# Mutating a nanobody against Drosophila methylated-DNA--protein-cysteine methyltransferase

The target is methylated-DNA--protein-cysteine methyltransferase from Drosophila, a repair protein that moves alkyl groups from damaged DNA onto one of its own cysteines.

Target sequence: MWFTRNLSISINVLQNLPKSMHYGFIDSQFGRILLGVSAPGDDGNPGFIYLLYFVQKDDSTSIAKIGEHWPKVKLQEDDILIDKWRQKLFSEDKENHQIIEVAVHGTEFQVKVWKALTKVETGCTCSYAQLAEMVERPKAVRAVATTVGRNEVSILIPCHRIVSQNGQLKYGWGGQLKKQLLDFEANLG

The binder is a nanobody of 125 residues, numbered sequentially along the chain, as the target is.

Starting design: QVQLVESGGGSVQAGGSLRLSCAASGSTNNIVIMGWFRQAPGKEREGVAALNTIVDTTYYADSVKGRFTVSLDNAKNTVYLQMNSLKPEDTALYYCAAGVFSRRDLLEPSRYDYWGQGTQVTVSA

Structure prediction before any mutation:
């Protein structure tokens, strides 16, 4: 099972890091995923996704990575909430378009780069230089590449679709996984 | 894939105002830039105003700077061109355009992938 194609990503900018995060794991055809989300609200707000990591070694190592990137956040394992998110994200209902709220924390430049990533459609790729042009910083290709690598919300902010001009596949979760994702997306009909 | 429909054109006396609208529909998620262009009879199509939807920057031709304002309503997928202090030389067929993965020089027609049919603006003396 994998993410439905009917997802639209809305990026929300956090002024401050959250005090709490609920998390859990999802098994997928491309590996085990750690999902971190906002706590359930009493006011009916839909909630945010804070992070999406591929599990590379084991669950505990992946959870520890949250602490490195999200300091002082209180973590709450919440299998029920994460399963509700899984159902929404992996929905096979092609007629039910979903808006997925993603929350990011970063500089103005970083946020612009992550927003630009969401413009690269499934089955398409673009270069780091093209991404730099999209954010009107054509001379900042290295800074763009660094920012792409700092993406906390894999797949939904599709940094795997940015490729270097020399064909080398660098990806924080491994170049082989990036190739598998790109091949899969290119063959969706 | 993307359809652009302009509206709001018409006739107005010099010094008047008009607001053009361009509704985008279809596969609009990957649109990065939107622009307004115009073409008077016997002349080449020229850029009037443009915006980058990611960074919210706007660009204007010198001939309209200070008089025209481009804006975007993301919720409605609609771009607007507010035209104030209109002059007879603003008379033209006005086109909405949208582009993906754009480069600099957003007032250049070659940057744009999708075009509307145009709406006529006529400014009388």
């Amino acid at each position: 099972m994998w993410f439905t194609r009917n997802l639209s990503i809305s990026i929300n900018v956090l002024q401050n890091l959250p005090k709490s995060m609920h998390y859990g794991f999802i098994d997928s055809q491309f590996g085990r995923i750690l999902l971190g989300v906002s706590a359930p609200g009493d006011d009916g707000n839909p909630g945010f996704i804070y992070l999406l990591y591929f599990v590379q070694k084991d669950d505990s190592t992946s959870i520890a990575k949250i602490g490195e990137h999200w300091p002082k956040v209180k973590l709450q394992e919440d299998d029920i909430l994460i399963d509700k998110w899984r159902q929404k994200l992996f929905s096979e209902d092609k007629e039910n378009h979903q808006i997925i709220e993603v929350a990011v924390h970063g500089t103005e430049f970083q946020v612009k780069v992550w927003k630009a990533l969401t413009k690269v459609e499934t089955g398409c790729t673009c270069s780091y230089a093209q991404l730099a042009e999209m954010v009107e910083r054509p001379k900042a290709v290295r800074a763009v590449a660094t920012t792409v690598g700092r993406n906390e919300v894999s797949i939904l902010i599709p940094c795997h679709r940015i490729v270097s001009q020399n064909g080398q596949l660098k990806y924080g979760w491994g170049g082989q996984l990036k190739k598998q994702l790109l091949d899969f997306e290119a063959n969706l009909g | 894939q993307v359809q652009l429909v302009e509206s709001g054109g018409g006739s107005v006396q010099a010094g008047g105002s008009l607001r053009l609208s361009c509704a985008a529909s279809g596969s609009t998620n990957n649109i990065v830039i939107m622009g307004w262009f115009r073409q008077a009879p016997g002349k080449e199509r020229e850029g009037v105003a443009a915006l980058n939807t990611i960074v919210d920057t706007t660009y204007y031709a010198d001939s309209v700077k200070g008089r025209f304002t481009v804006s975007l309503d993301n919720a409605k997928n609609t771009v607007y061109l507010q035209m104030n202090s209109l002059k007879p030389e603003d008379t033209a067929l006005y086109y909405c355009a949208a582009g993906v993965f754009s480069r600099r020089d957003l007032l250049e027609p070659s940057r744009y992938d999708y075009w509307g049919q145009g709406t006529q603006v006529t400014v009388s003396a």

The site combines helical target residues, including K112, A116, K119, M134 and V135, with the acidic loop residues E121 and E136. All structures and outcomes here come from computational prediction of the interface, and none has been measured.

In the starting nanobody's first binding loop, CDR1, the N29 backbone hydrogen-bonds to target K119, V32 rests against that lysine, and N30 meets E121. In CDR2, I54 and V55 lie against the helical residues, while N52, T57 and Y59 hydrogen-bond to target E136. From CDR3, F101 contacts target M134. Mutations always refer to the nanobody, and each trial is built on and compared with the best design so far.

## Trial 1: I31T, Y59R and F101N

I31T, Y59R and F101N together are predicted to impair binding severely. The variant has no reliable placement on the target, so its contacts are unknown. Beforehand, I31 only grazes target K119, Y59 hydrogen-bonds to E136, and F101 lies against M134. Arginine could in principle pair with a glutamate, but asparagine offers a methionine little nonpolar surface. Any of the three mutations could be responsible.

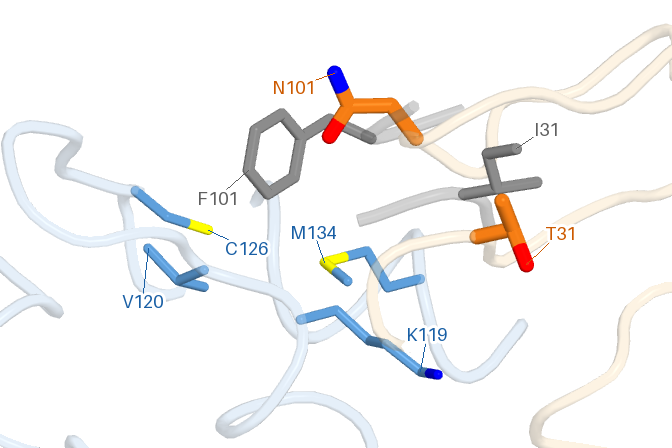
Close-up of F101N and I31T with target K119, V120, C126 and M134, showing old side chains in gray, new ones in orange and target residues in blue. Here and below, any dashes link polar atoms that lie close in one sampled model; the description keeps to bonds found in a majority of the models.

## Trial 2: V100R

With V100R, computed binding stays about the same. V100, in CDR3, has no stable contact with the target, and the longer arginine only brushes target E121. Nanobody S102 also gains contact with M134. Opposite charges come near each other without forming a salt bridge, which may be why little changes. The starting design remains the best so far.

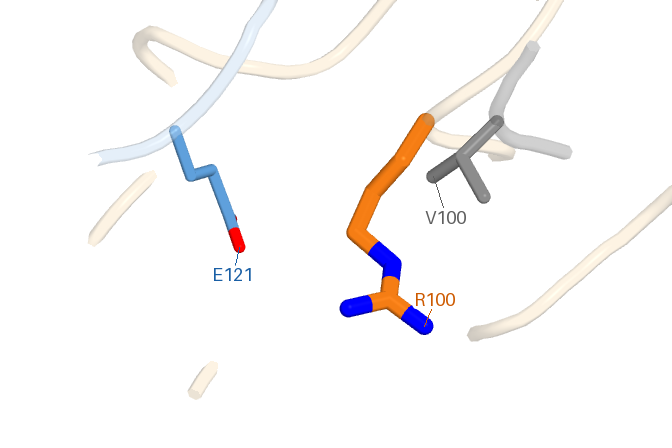
Close-up of V100R with target E121.

## Trial 3: V55D, F101A and L106I

Computed binding falls sharply with V55D, F101A and L106I, and no dependable pose emerges. V55 normally nestles against target K112, V135 and E136, so aspartate would put a negative charge beside a glutamate. Alanine removes the ring that meets M134, while L106, in CDR3, has only a marginal contact with E136 to lose. Charge repulsion and lost packing are plausible causes, though neither is isolated.

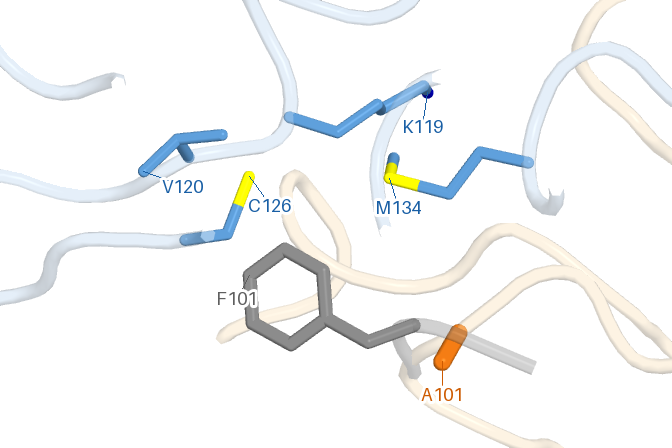
Close-up of F101A, with the variant laid onto the earlier design's pose, showing target K119, V120, C126 and M134.

## Trial 4: Y59F, R103F and L106Y

Combining Y59F, R103F and L106Y is predicted to impair binding greatly. The model cannot place this variant with confidence. Y59F removes the hydroxyl suited to hydrogen bonding with target E136, and R103F removes a CDR3 positive charge that lightly touches target E133. L106Y adds bulk near E136. An acidic patch may suit this more aromatic surface poorly, but the mutations' separate effects are unknown.

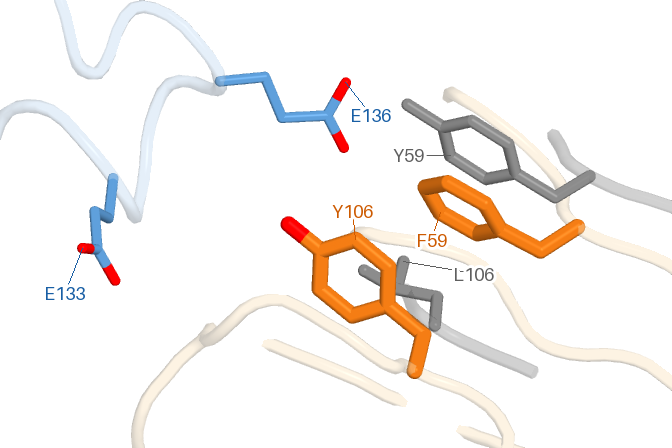
Close-up of Y59F and L106Y with target E133 and E136.

## Trial 5: T53D and F101Y

T53D with F101Y lowers computed binding. In CDR2, a glancing contact between T53 and target K119 becomes a salt bridge from D53. Y101 still lies against M134, but nanobody T57 loses its packing against E136. The cost of burying new polar groups, or a shift in CDR2, may outweigh the charge pair. A new salt bridge does not guarantee a better interface.

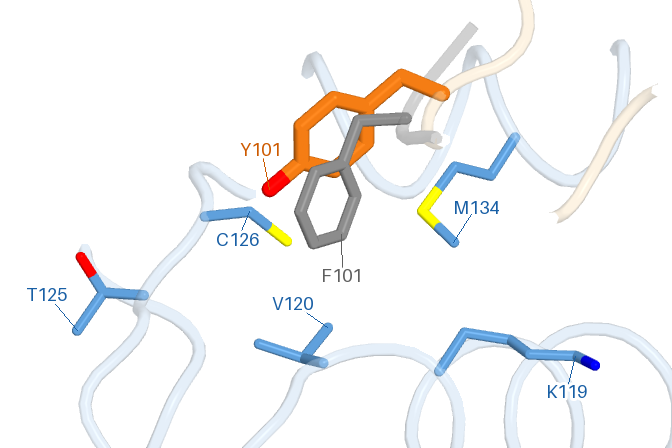
Close-up of F101Y with target K119, V120, T125, C126 and M134.

## Trial 6: I54R, V55A and L106Y

A large drop in computed binding follows I54R, V55A and L106Y, leaving no trustworthy pose. I54 normally sits against target A116, K119 and M134, so arginine would bring a long, positive side chain next to a lysine. V55A trims the neighboring contact with K112, V135 and E136. Disrupting this nonpolar pair is a reasonable explanation, although L106Y also changes the edge of the interface.

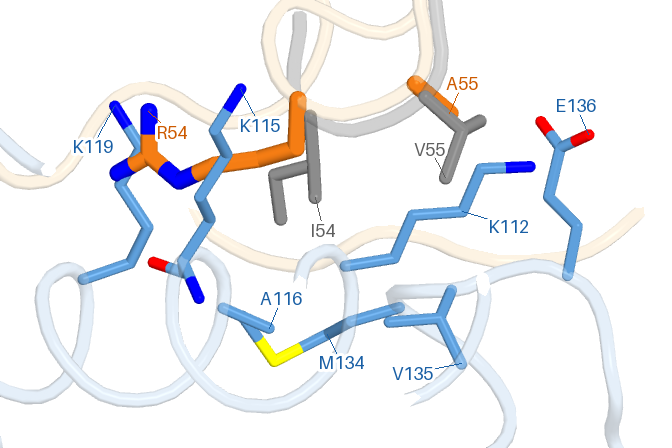
Close-up of I54R and V55A, with the variant laid onto the earlier design's pose, showing target K112, K115, A116, K119, M134, V135 and E136.

## Trial 7: T57V and Y59M

The pair T57V and Y59M is predicted to impair binding heavily, and its position on the target is uncertain. Both original side chains touch and hydrogen-bond to target E136. Valine is about the size of threonine, but neither it nor methionine has a hydroxyl. A partly enclosed carboxylate needs polar partners to replace water, so removing both donors together may be costly.

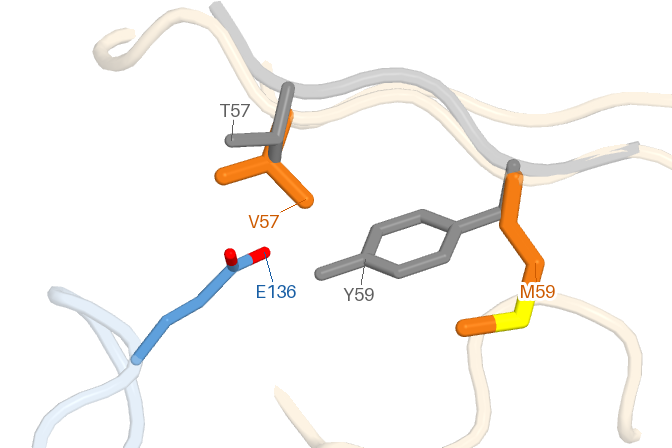
Close-up of T57V and Y59M, with the variant laid onto the earlier design's pose, showing target E136.

## Trial 8: Y59N and L106N

Y59N and L106N leave computed binding essentially unchanged. N59 loses the tyrosine's hydrogen bond and packing with target E136, while N106 skims that residue much as leucine does. The Y59 hydrogen bond is therefore dispensable in this combination, and its loss alone is unlikely to explain the earlier large drops. The starting design is still the best so far.

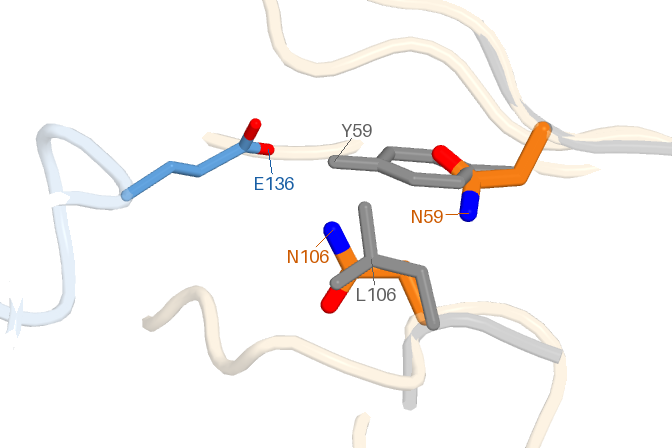
Close-up of Y59N and L106N with target E136.

## Trial 9: I54F and S102A

Computed binding goes down steeply with I54F and S102A, and the complex has no convincing arrangement. Phenylalanine keeps position 54 nonpolar but may be too large for the space beside target A116, K119 and M134. S102A also removes a CDR3 hydroxyl near E133 and M134, so crowding remains only one possible cause.

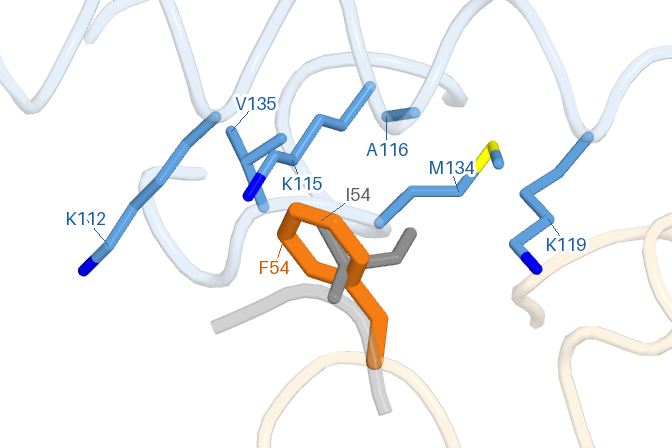
Close-up of I54F with target K112, K115, A116, K119, M134 and V135.

## Trial 10: N29Q, N30Y and I54V

N29Q, N30Y and I54V together are predicted to improve binding. Q29 keeps the backbone hydrogen bond to target K119. Y30 retains the contact with E121 and also lies against K119, whose long hydrocarbon stem suits an aromatic ring. The smaller V54 still meets A116 and K119 but gives up M134. Broader CDR1 packing or an easier CDR2 fit could explain the gain. All three mutations carry forward in the new best design so far.

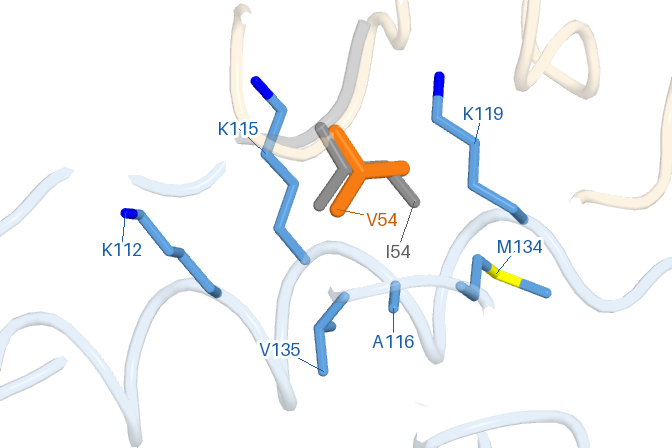
Close-up of I54V with target K112, K115, A116, K119, M134 and V135.

## Trial 11: V100R

On this new background, V100R raises computed binding. Where valine has no stable contact, arginine now forms a salt bridge with target E121, and nanobody Y30 gains contact with V120. Because this mutation is made alone, it earns the credit and is kept. It makes little difference in trial 2, which suggests that the intervening mutations help position the arginine and glutamate to pair.

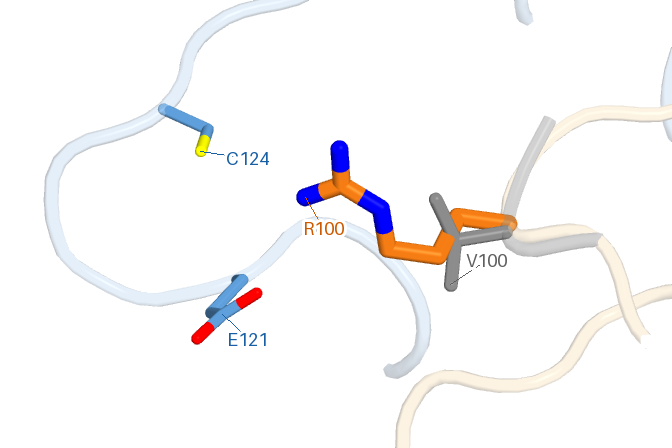
Close-up of V100R with target E121 and C124.

## Trial 12: V32I, T53I and S102T

V32I, T53I and S102T are predicted to impair binding substantially. I32 still touches target K119 and M134, and T102 still touches M134. I53 loses threonine's faint contact with K119, and nanobody Y30 loses V120. These modest differences do not readily explain so large a drop. Each mutation adds bulk, which may disturb how the loops sit.

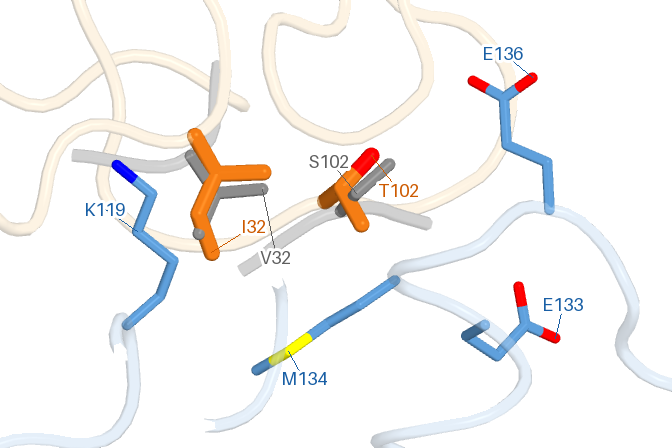
Close-up of V32I and S102T with target K119, E133, M134 and E136.

## Trial 13: R103K and L106Y

Computed binding goes up with R103K and L106Y. L106 has no stable contact in the best design so far, whereas Y106 rests against target E136 and hydrogen-bonds to it. K103 keeps the positive charge and a light contact with E133, but no longer grazes Q130. Nanobody N52 loses its packing against E136 while keeping its hydrogen bond.

Tyrosine's reach and hydroxyl offer a likely explanation, although the pair is not separated. L106Y also appears in trials 4 and 6, so those losses may stem from its companions or the earlier background. Both mutations carry forward.

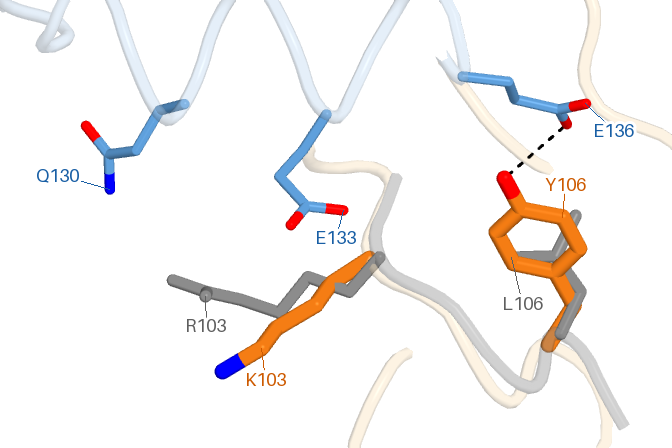
Close-up of L106Y and R103K with target Q130, E133 and E136.

## Trial 14: T28V

T28V makes no appreciable difference to computed binding. Neither side chain at this CDR1 position holds a contact with the target, so exchanging a hydroxyl for a methyl probably leaves the interface alone. The mutation is not kept.

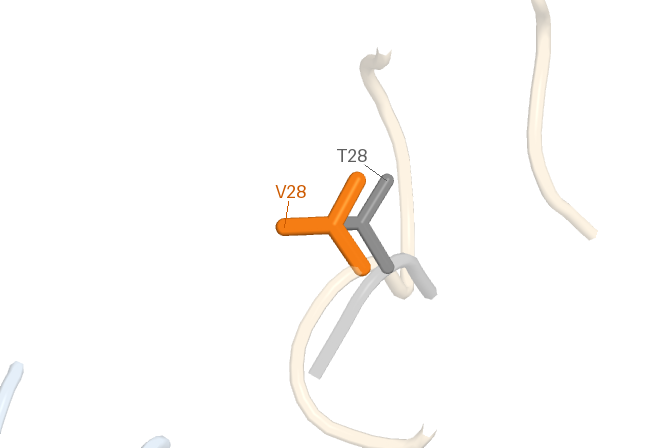
Close-up of T28V, with no target residue near enough to be drawn.

## Trial 15: Y30W, Y59L and F101L

With Y30W, Y59L and F101L, computed binding goes down. By now Y30 touches and hydrogen-bonds to target N6; tryptophan loses both interactions while keeping K119, V120 and E121. L59 loses the hydrogen bond to E136, and L101 keeps M134 but loses Q130. Nanobody V54 gains contact with K115. The losses may add up, though trial 8 cautions against blaming position 59 alone. These mutations are not kept.

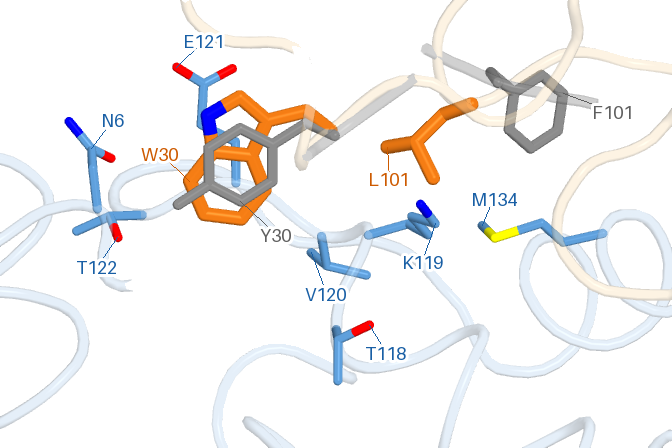
Close-up of Y30W and F101L with target N6, T118, K119, V120, E121, T122 and M134.

## The final design

The overall best design comes from trial 13 and carries N29Q, N30Y, I54V, V100R, R103K and L106Y. Its interface is modelled with confidence, and it is predicted to bind far better than the starting design.

Final design: QVQLVESGGGSVQAGGSLRLSCAASGSTQYIVIMGWFRQAPGKEREGVAALNTVVDTTYYADSVKGRFTVSLDNAKNTVYLQMNSLKPEDTALYYCAAGRFSKRDYLEPSRYDYWGQGTQVTVSA

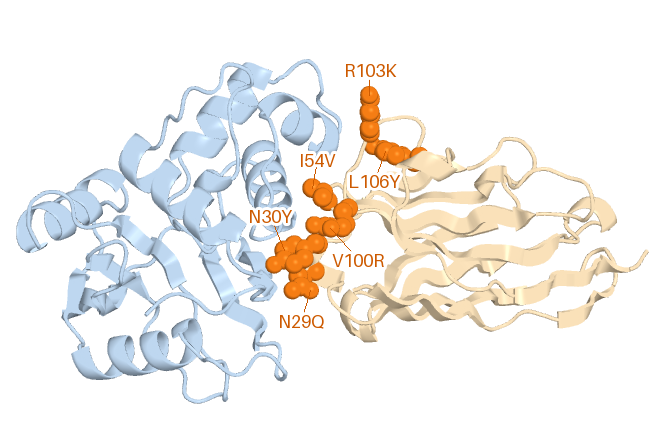
The whole final complex, with the target in pale blue, the nanobody in pale orange and side chains that differ from the start as orange spheres.

## What this target wants from a binder

Around target K119, the predictions favor backbone hydrogen bonds from nanobody Q29 and I31, with packing from Y30 and V32. Tyrosine at 30 also reaches target N6, V120 and E121, and in this setting arginine at 100 supplies a salt bridge to E121.

Against the helices, they favor compact nonpolar side chains at nanobody positions 54 and 55, and F101 and S102 beside target M134. Every variant replacing F101 fares worse, though always with other mutations present. Around target E136, they favor hydrogen-bond donors: N52, T57, Y106 and the more negotiable Y59, with a positive side chain at 103 near E133.

The predictions argue against combinations that put charge or large groups at 54, shrink or charge 55, enlarge 32, 53 and 102 together, or strip the hydroxyls from both 57 and 59.